The target is the NTF2-related export protein from Daphnia.

Target sequence, whose residues are named without a prefix: MAVAIDKRVLIDEACSTALEFTKLYYDCLDKKRNLLCKLYMETAVLVWNGNSVSGNMQIQSFLEKLPASDHQIVSLDAQPIHEEAIKGQPTVMAVVAGIVRFEKKPAQPFCQNFLITAQDTKWKVVSDCLRFQQVLS

Starting antibody Fv, with heavy (H:) and light (L:) chains each numbered sequentially: VH: EVQLVQSGAEVKKPGSSVKVSCKASGGAFKDGGISWVRQAPGQGLEWMGGIIPIFESTNYAQKFQGRVTITADESTSTAYMELSSLRSEDTAVYYCARNWSWLTPELKSWGQGTLVTVSS VL: NFMLTQPHSVSESPGKTVTISCTRSSGSEGPSIQYWYQQRPGSAPTTVIYRKNEHPSGVPDRFSGSIDSSSNSASLTISGLKTEDEADYYCQSYDHSNGEIVFGGGTKLTVL

Predicted structure:
């Protein structure tokens, strides 16, 4: 006797997707930066600690200029997006809190928000916002 | 719709290696994942590992770590699974299967299977 | 690491309804068990459920999936059984801790 889709299934799918995407993303950012453009939509927007960059190739060029990095995810929250329907494509919001160490710098905490969507079975970033954690006064 | 066609049956000696191919037709190879699943005679399905070809990203089942190598050639839309140090218990039908999305575990399309027989 | 347990075999008469269970080992948490595969003798597996109660093209509506509220078990239900439904059936889940696909042990369905 079938009823409405169990919301747990939708949340489980969003969590699985976000976990695998963020693992892939930081592996690319830390080790395979030349592949980063493939993880962003052509129209994607990155706001990197207040600096806005639009377009997948421009985002890759920006990130390639950063020092070598080692990202560690500390926590991940994810949820499916109902009102962000991109032509019926599955869409997930992922919020990462973690620690990053850039070459020759001490480790520092960061928070990063991804809006990712699947187009033709390819999960790609629509919107990306990274901020280093600091105490607001 | 993606069709997966695998290489033919093989007979191998213990201690040798086998490399099974899986060619995708119908065009969606580059953006999906390919998994390898084996089935020993009279037994169930056993996942061996997979690859996301566009990123050359592999993941291997712990049981096969160190013996299995999965690769892909995007130019020919072909994935490969190589299993080394073969033993008689590696006798099985080896299937490739297409993941629906590179990030989800659903297996959508299956190859026809490749029988590998390991005998002395 | 967890295991998925299925009954070894089930049987039922044509026209009737059968339910095949799939249970994650005790003490484990994980994603919903929502993928089901059919394997007829001598053939490769085919997908019959791939998100709770969704089918690939060509799978009859009489195949349905359900997941219990605890997410530790799932069921495949086949109504209006036909002789062509005689096959092995496998459930599947995913282990997020190691990135492995996990299959159940399989259930042989006999249609008497």
């Amino acid at each position: 006797m079938a009823v409405a889709i169990d919301k747990r299934v939708l949340i489980d799918e969003a969590c699985s997707t976000a976990l695998e995407f963020t693992k892939l993303y930081y592996d690319c950012l830390d080790k395979k930066r030349n592949l980063l453009c493939k993880l962003y939509m052509e129209t994607a927007v990155l706001v990197w600690n207040g600096n806005s960059v639009s377009g997948n190739m421009q985002i890759q060029s920006f990130l390639e200029k950063l020092p070598a990095s080692d990202h560690q995810i500390v926590s991940l929250d994810a949820q499916p997006i109902h009102e962000e329907a991109i032509k019926g494509q599955p869409t997930v919001m992922a919020v990462v809190a973690g620690i990053v160490r850039f070459e020759k710098k001490p480790a520092q905490p960061f928070c990063q928000n991804f809006l990712i969507t699947a187009q033709d079975t390819k999960w790609k970033v629509v919107s990306d916002c990274l901020r280093f954690q600091q105490v607001l006064s | 719709e993606v069709q997966l066609v695998q290489s033919g049956a093989e007979v191998k000696k213990p201690g040798s290696s086998v490399k099974v191919s899986c060619k995708a037709s119908g065009g969606a190879f580059k953006d999906g994942g390919i998994s390898w699943v084996r089935q020993a005679p009279g037994q169930g399905l056993e996942w061996m590992g997979g690859i996301i070809p566009i990123f050359e990203s592999t993941n291997y089942a712990q049981k096969f770590q160190g013996r299995v190598t999965i690769t892909a050639d995007e130019s020919t839309s072909t994935a490969y699974m190589e299993l080394s140090s073969l033993r008689s218990e590696d006798t099985a039908v080896y299937y490739c299967a297409r993941n629906w999305s590179w990030l989800t575990p659903e297996l959508k399309s299956w190859g026809q299977g490749t029988l590998v027989t390991v005998s002395s | 690491n967890f295991m998925l347990t299925q009954p070894h075999s089930v049987s039922e008469s044509p026209g009737k309804t059968v339910t095949i269970s799939c249970t994650r080992s005790s003490g484990s948490e994980g994603p919903s068990i929502q993928y089901w595969y059919q394997q007829r003798p001598g053939s490769a597996p085919t997908t019959v459920i791939y998100r709770k109660n969704e089918h690939p093209s060509g799978v009859p509506d009489r195949f349905s999936g359900s997941i219990d509220s605890s997410s530790n078990s799932a069921s495949l239900t086949i109504s209006g059984l036909k002789t062509e439904d005689e096959a092995d059936y496998y459930c599947q889940s995913y282990d997020h801790s190691n990135g492995e696909i996990v299959f159940g042990g399989g259930t042989k369905l006999t249609v008497l």

Every structure and outcome here comes from a computational prediction, not from an assay.

Trial 1 makes the replacements H:S101V/H:L103S, for which predicted binding is far lower. H:L103 in CDR-H3 rests against E20, F21 and W123, whereas H:S101 only grazes T121 and W123. The variant cannot be placed reliably. Losing leucine's hydrophobic contact with two aromatic rings is the likelier cause, though the valine may contribute.

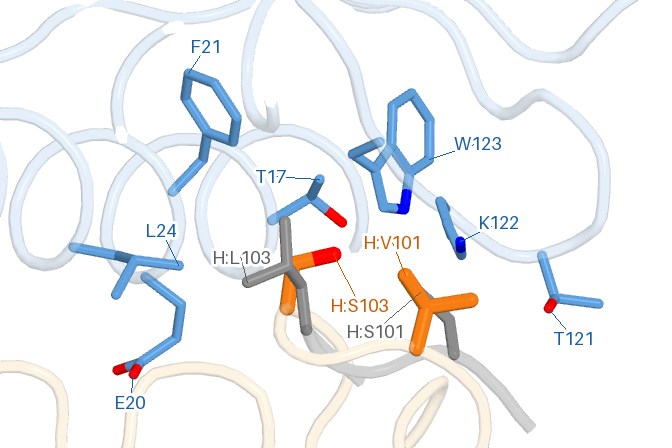
H:L103S/H:S101V near E20, F21, T121 and W123, with old side chains gray, new ones orange and target residues blue. Each close-up shows one of several predicted models, with close polar atoms joined by dashes; the text goes by what most predictions agree on, which may be fewer bonds.

In trial 2 the binder undergoes H:F55L/H:W102E, and its complex is expected to form far less readily. H:F55 in CDR-H2 sits among L24, C28, L35, K38 and L39, and H:W102 in CDR-H3 lies against K122 and W123. No dependable pose emerges, perhaps because the smaller leucine and charged glutamate cannot cover these surfaces as aromatic rings do.

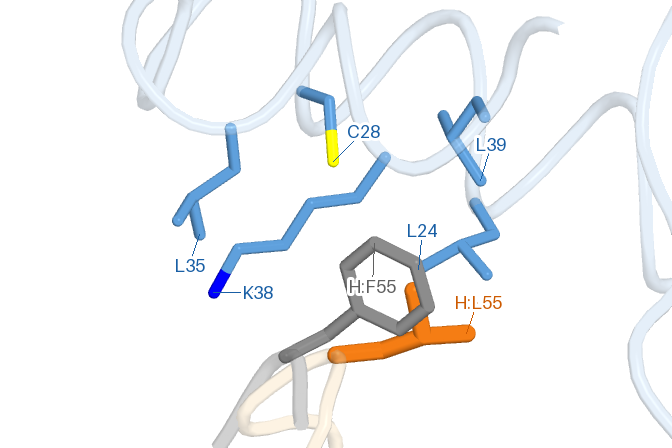
H:F55L laid onto the earlier pose, among L24, C28, L35, K38 and L39.

Trial 3 introduces H:I54F/L:S32D/L:Y94W, and the prediction is greatly weakened binding relative to the running best. Originally H:I54 touches K38, L:S32 hydrogen-bonds to D12, and L:Y94 hydrogen-bonds to E20. The new contacts are uncertain, but aspartate could repel D12, and tryptophan lacks the tyrosine hydroxyl that suits E20.

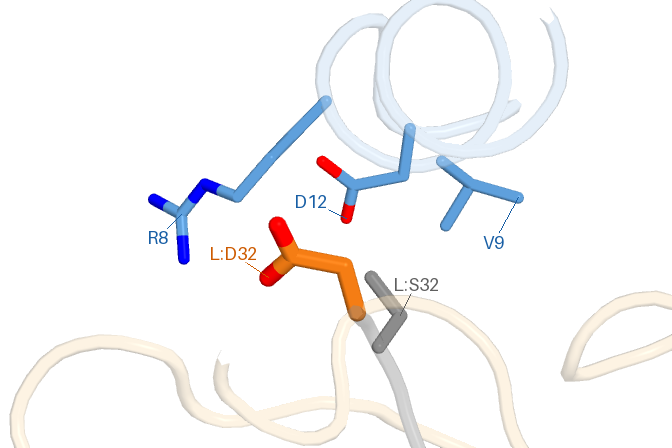
L:S32D laid onto the earlier pose, near R8, V9 and D12.

The H:D31G/H:F55E variant of trial 4 shows sharply reduced binding in the model. Glycine removes the salt bridge from H:D31 in CDR-H1 to K122, while glutamate would put a charge into the largely hydrophobic site of H:F55. Either could explain why no convincing complex appears.

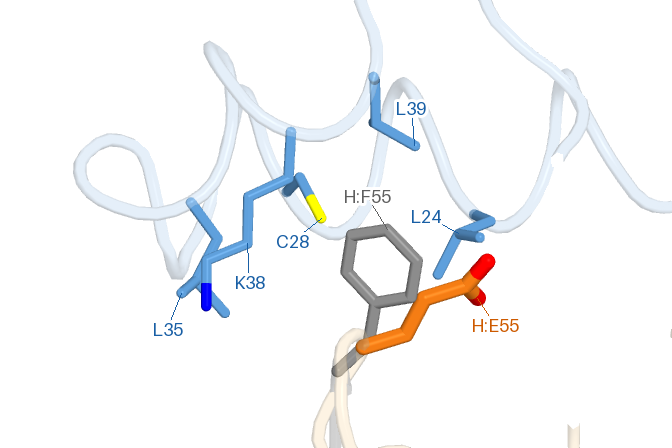
H:F55E laid onto the earlier pose, among L24, C28, L35, K38 and L39.

Trial 5 brings H:I54L/H:S57Y/H:W100V, which, put simply, is predicted to make the binder stick more tightly. H:S57 in CDR-H2 hardly reaches L24, but tyrosine lies against K23, L24 and D27. H:L54 keeps the contact with K38, and H:V100, like the tryptophan, only brushes T121. Elsewhere, L:P31 picks up D12 and L:Y94 picks up S16, while L:H96 loses L19. The tyrosine's reach plausibly explains the gain, although it is not tested alone. All three replacements enter the running best.

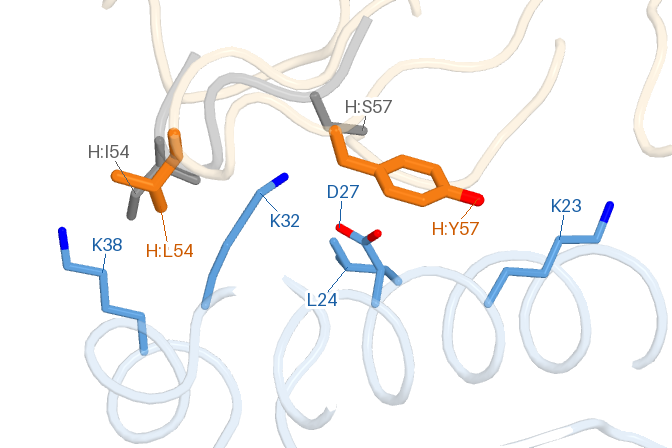
H:S57Y/H:I54L with K23, L24, D27, K32 and K38.

For H:D31S/L:S32T, in trial 6, computed binding is far lower. L:S32 in CDR-L1 now only skims D12, while H:D31 still pairs with K122. The variant has no trustworthy pose, but the loss of that charge pair seems the stronger explanation.

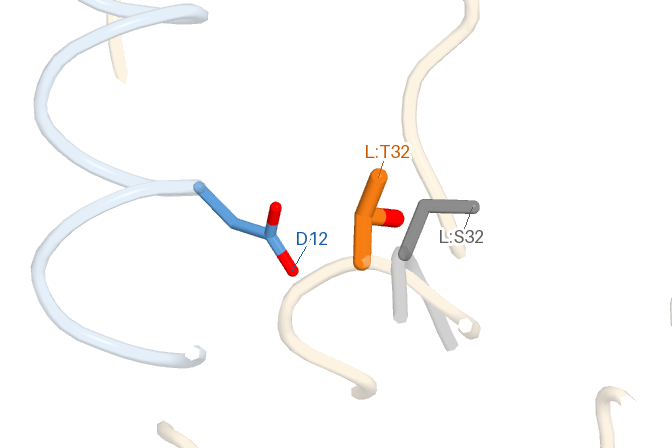
L:S32T laid onto the earlier pose, beside D12.

If the binder undergoes H:Y57F/L:G30I/L:R51G, as in trial 7, its complex is predicted to form much less readily. L:R51 in CDR-L2 contacts V9 and forms a salt bridge with E13, which glycine cannot do. Isoleucine may strain the loop at L:G30, near D12, and H:F57 keeps the ring but drops the hydroxyl. Without a reliable structure or single replacements, these effects cannot be separated.

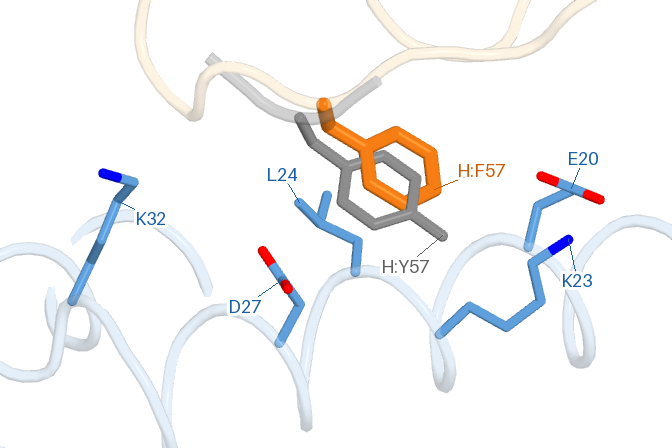
H:Y57F with E20, K23, L24, D27 and K32.

In trial 8, the H:D31N/H:E56A variant shows greatly reduced predicted binding, and its placement is unresolved. H:E56 bonds to K32 through its backbone, which alanine could also do. Asparagine preserves the shape of H:D31 but not its charge, again suggesting that the K122 salt bridge matters.

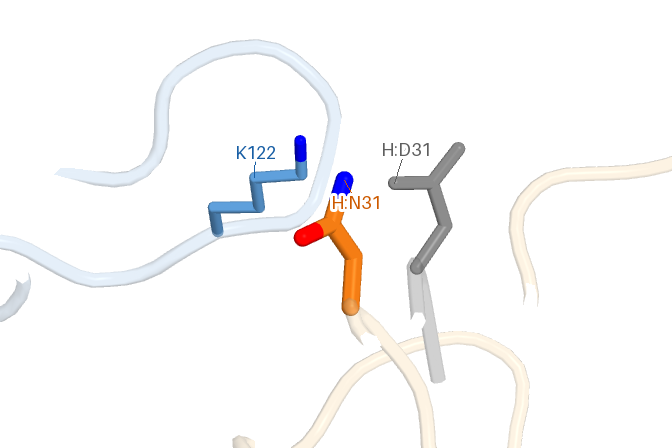
H:D31N laid onto the earlier pose, beside K122.

Trial 9 puts L:H96N/L:G99S into CDR-L3, and the computed call is a large improvement over the running best. L:H96 leans on C15 and S16. Asparagine instead hydrogen-bonds to E20 and to both the side chain and backbone of S16, nestles against S16 and L19, and bonds to K23 through its own backbone. L:S99 hydrogen-bonds to E20 and K23, which glycine scarcely reaches.

Nearby, L:P31 shifts from D12 to S16, and packing is lost between L:R51 and E13 and between L:Y94 and S16. Small polar side chains appear to suit this polar helix face well enough to outweigh those losses. Both replacements are carried forward.

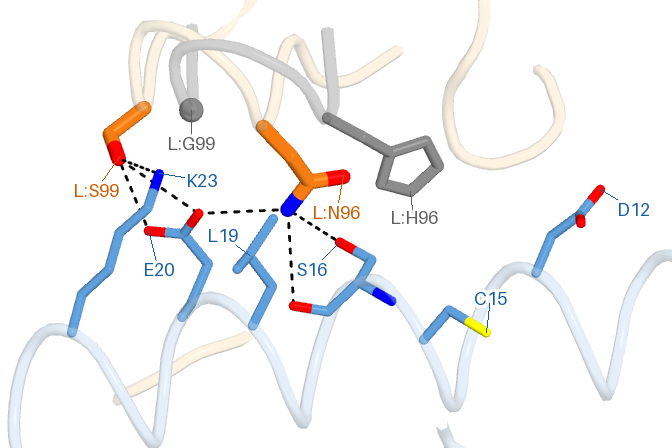
L:H96N/L:G99S with C15, S16, L19, E20 and K23.

Trial 10, H:S101D/H:K108L/L:Q34I, is expected to leave the binder sticking about as before. H:D101 touches T121 as the serine does, and neither residue at H:108 has a lasting target contact. L:I34 gives up only glancing contacts with V9 and E13, while L:I33 gains contact with E13. So little changes that the even result is unsurprising, and none of the three is kept.

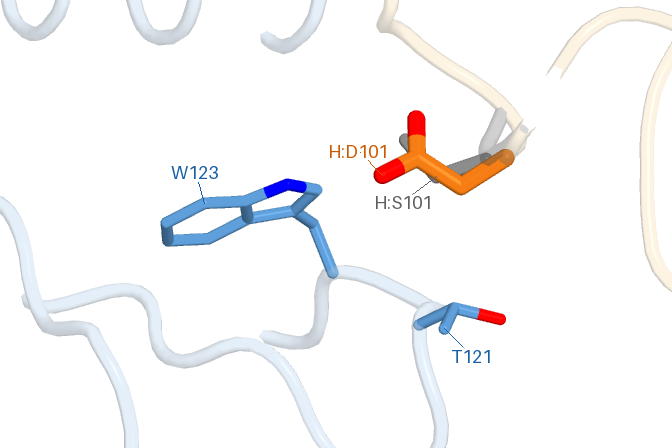
H:S101D beside T121 and W123.

For trial 11's H:S101N/L:N96S/L:S99D, modelled binding is far lower, with no credible pose. Serine may be too short to maintain the hydrogen bonds of L:N96, and aspartate at L:99 would face the like charge of E20, despite the nearby K23. The replacement at H:101, beside T121, may also play a part.

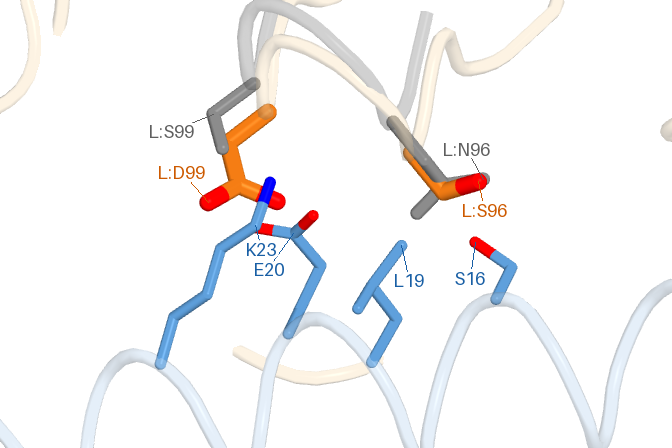
L:N96S/L:S99D laid onto the earlier pose, with S16, L19, E20 and K23.

When the binder undergoes H:S101D/L:S32F in trial 12, its complex is predicted to form more readily. H:D101 retains the T121 contact and adds a hydrogen bond to W123. Where L:S32 only grazes V9 and D12, L:F32 bonds to D12 through its backbone. The backbone of H:D31 also bonds to T121, H:L103 reaches T17, and L:P31 regains D12.

The same aspartate brings neither the W123 bond nor a gain in trial 10, so its effect seems to depend on the accompanying replacements, perhaps through a small shift in fit. Both replacements join the running best.

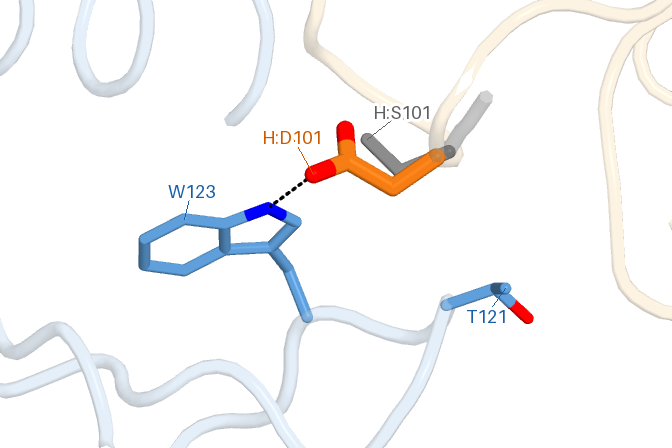
H:S101D with T121 and W123.

Trial 13 tests H:L54E/H:E56D, and predicted binding is essentially unchanged relative to the running best. H:E54 stays against K38 and adds a salt bridge to it, while H:D56 preserves the backbone bond to K32. The new charge pair may only repay the cost of shedding water. Neither replacement is kept.

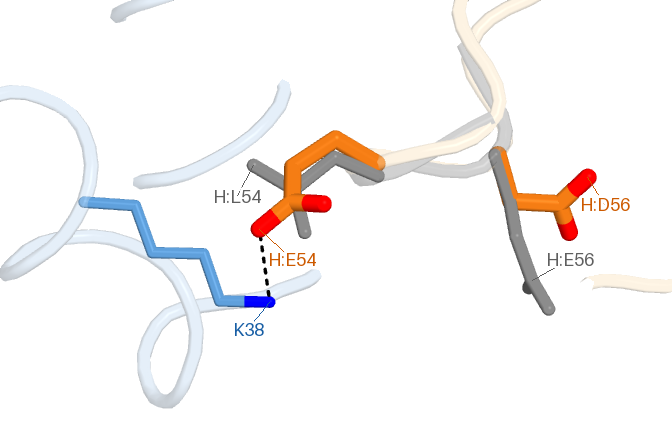
H:L54E/H:E56D with K38.

The H:E56Q/L:P31R variant of trial 14 shows reduced binding in the prediction. H:Q56 maintains the backbone bond to K32, but where L:P31 fits against D12, C15, S16 and L19, arginine retains only S16. Three heavy-chain contacts also disappear: the bonds from H:D31 to T121 and H:D101 to W123, and the packing of H:L103 against T17. A new hydrogen bond from L:S69 to D6 apparently does not compensate. The compact, rigid proline probably helps seat the binder, and the running best stands.

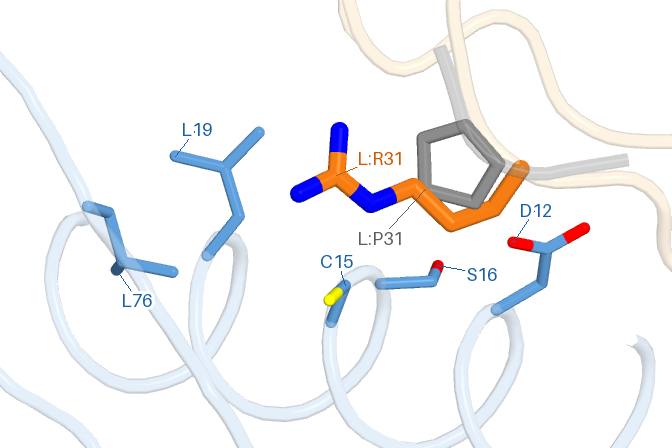
L:P31R with D12, C15, S16, L19 and L76.

The overall best is the design from trial 12, carrying H:I54L/H:S57Y/H:W100V/H:S101D/L:S32F/L:H96N/L:G99S, and it is predicted to bind far better than the start.

Its sequence is: VH: EVQLVQSGAEVKKPGSSVKVSCKASGGAFKDGGISWVRQAPGQGLEWMGGIIPLFEYTNYAQKFQGRVTITADESTSTAYMELSSLRSEDTAVYYCARNVDWLTPELKSWGQGTLVTVSS VL: NFMLTQPHSVSESPGKTVTISCTRSSGSEGPFIQYWYQQRPGSAPTTVIYRKNEHPSGVPDRFSGSIDSSSNSASLTISGLKTEDEADYYCQSYDNSNSEIVFGGGTKLTVL

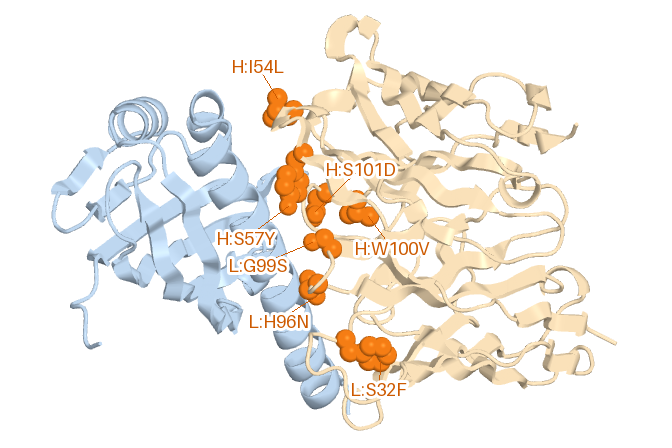
The whole final complex, with the target pale blue, the binder pale orange and side chains that differ from the start as orange spheres.

Against this target, the predictions favor large hydrophobic side chains on the heavy chain: H:F55 in the patch around L24, L35 and L39, H:W102 against K122 and W123, H:L103 against F21 and W123, and H:Y57 across L24 and D27. They also favor a negative charge at H:31 for K122 and, alongside L:F32, aspartate at H:101. On the light chain, they favor compact L:P31 against the helix and neutral hydrogen-bonding groups at L:Y94, L:N96 and L:S99, which together engage S16, E20 and K23.

H:54 and H:56 appear more tolerant. Because the replacements come in groups, the warnings are inferences: avoid shrinking or charging the hydrophobic anchors, neutralizing H:D31, shortening L:N96, putting a long side chain at L:31, stripping L:R51 to glycine, or placing acidic side chains opposite D12 and E20.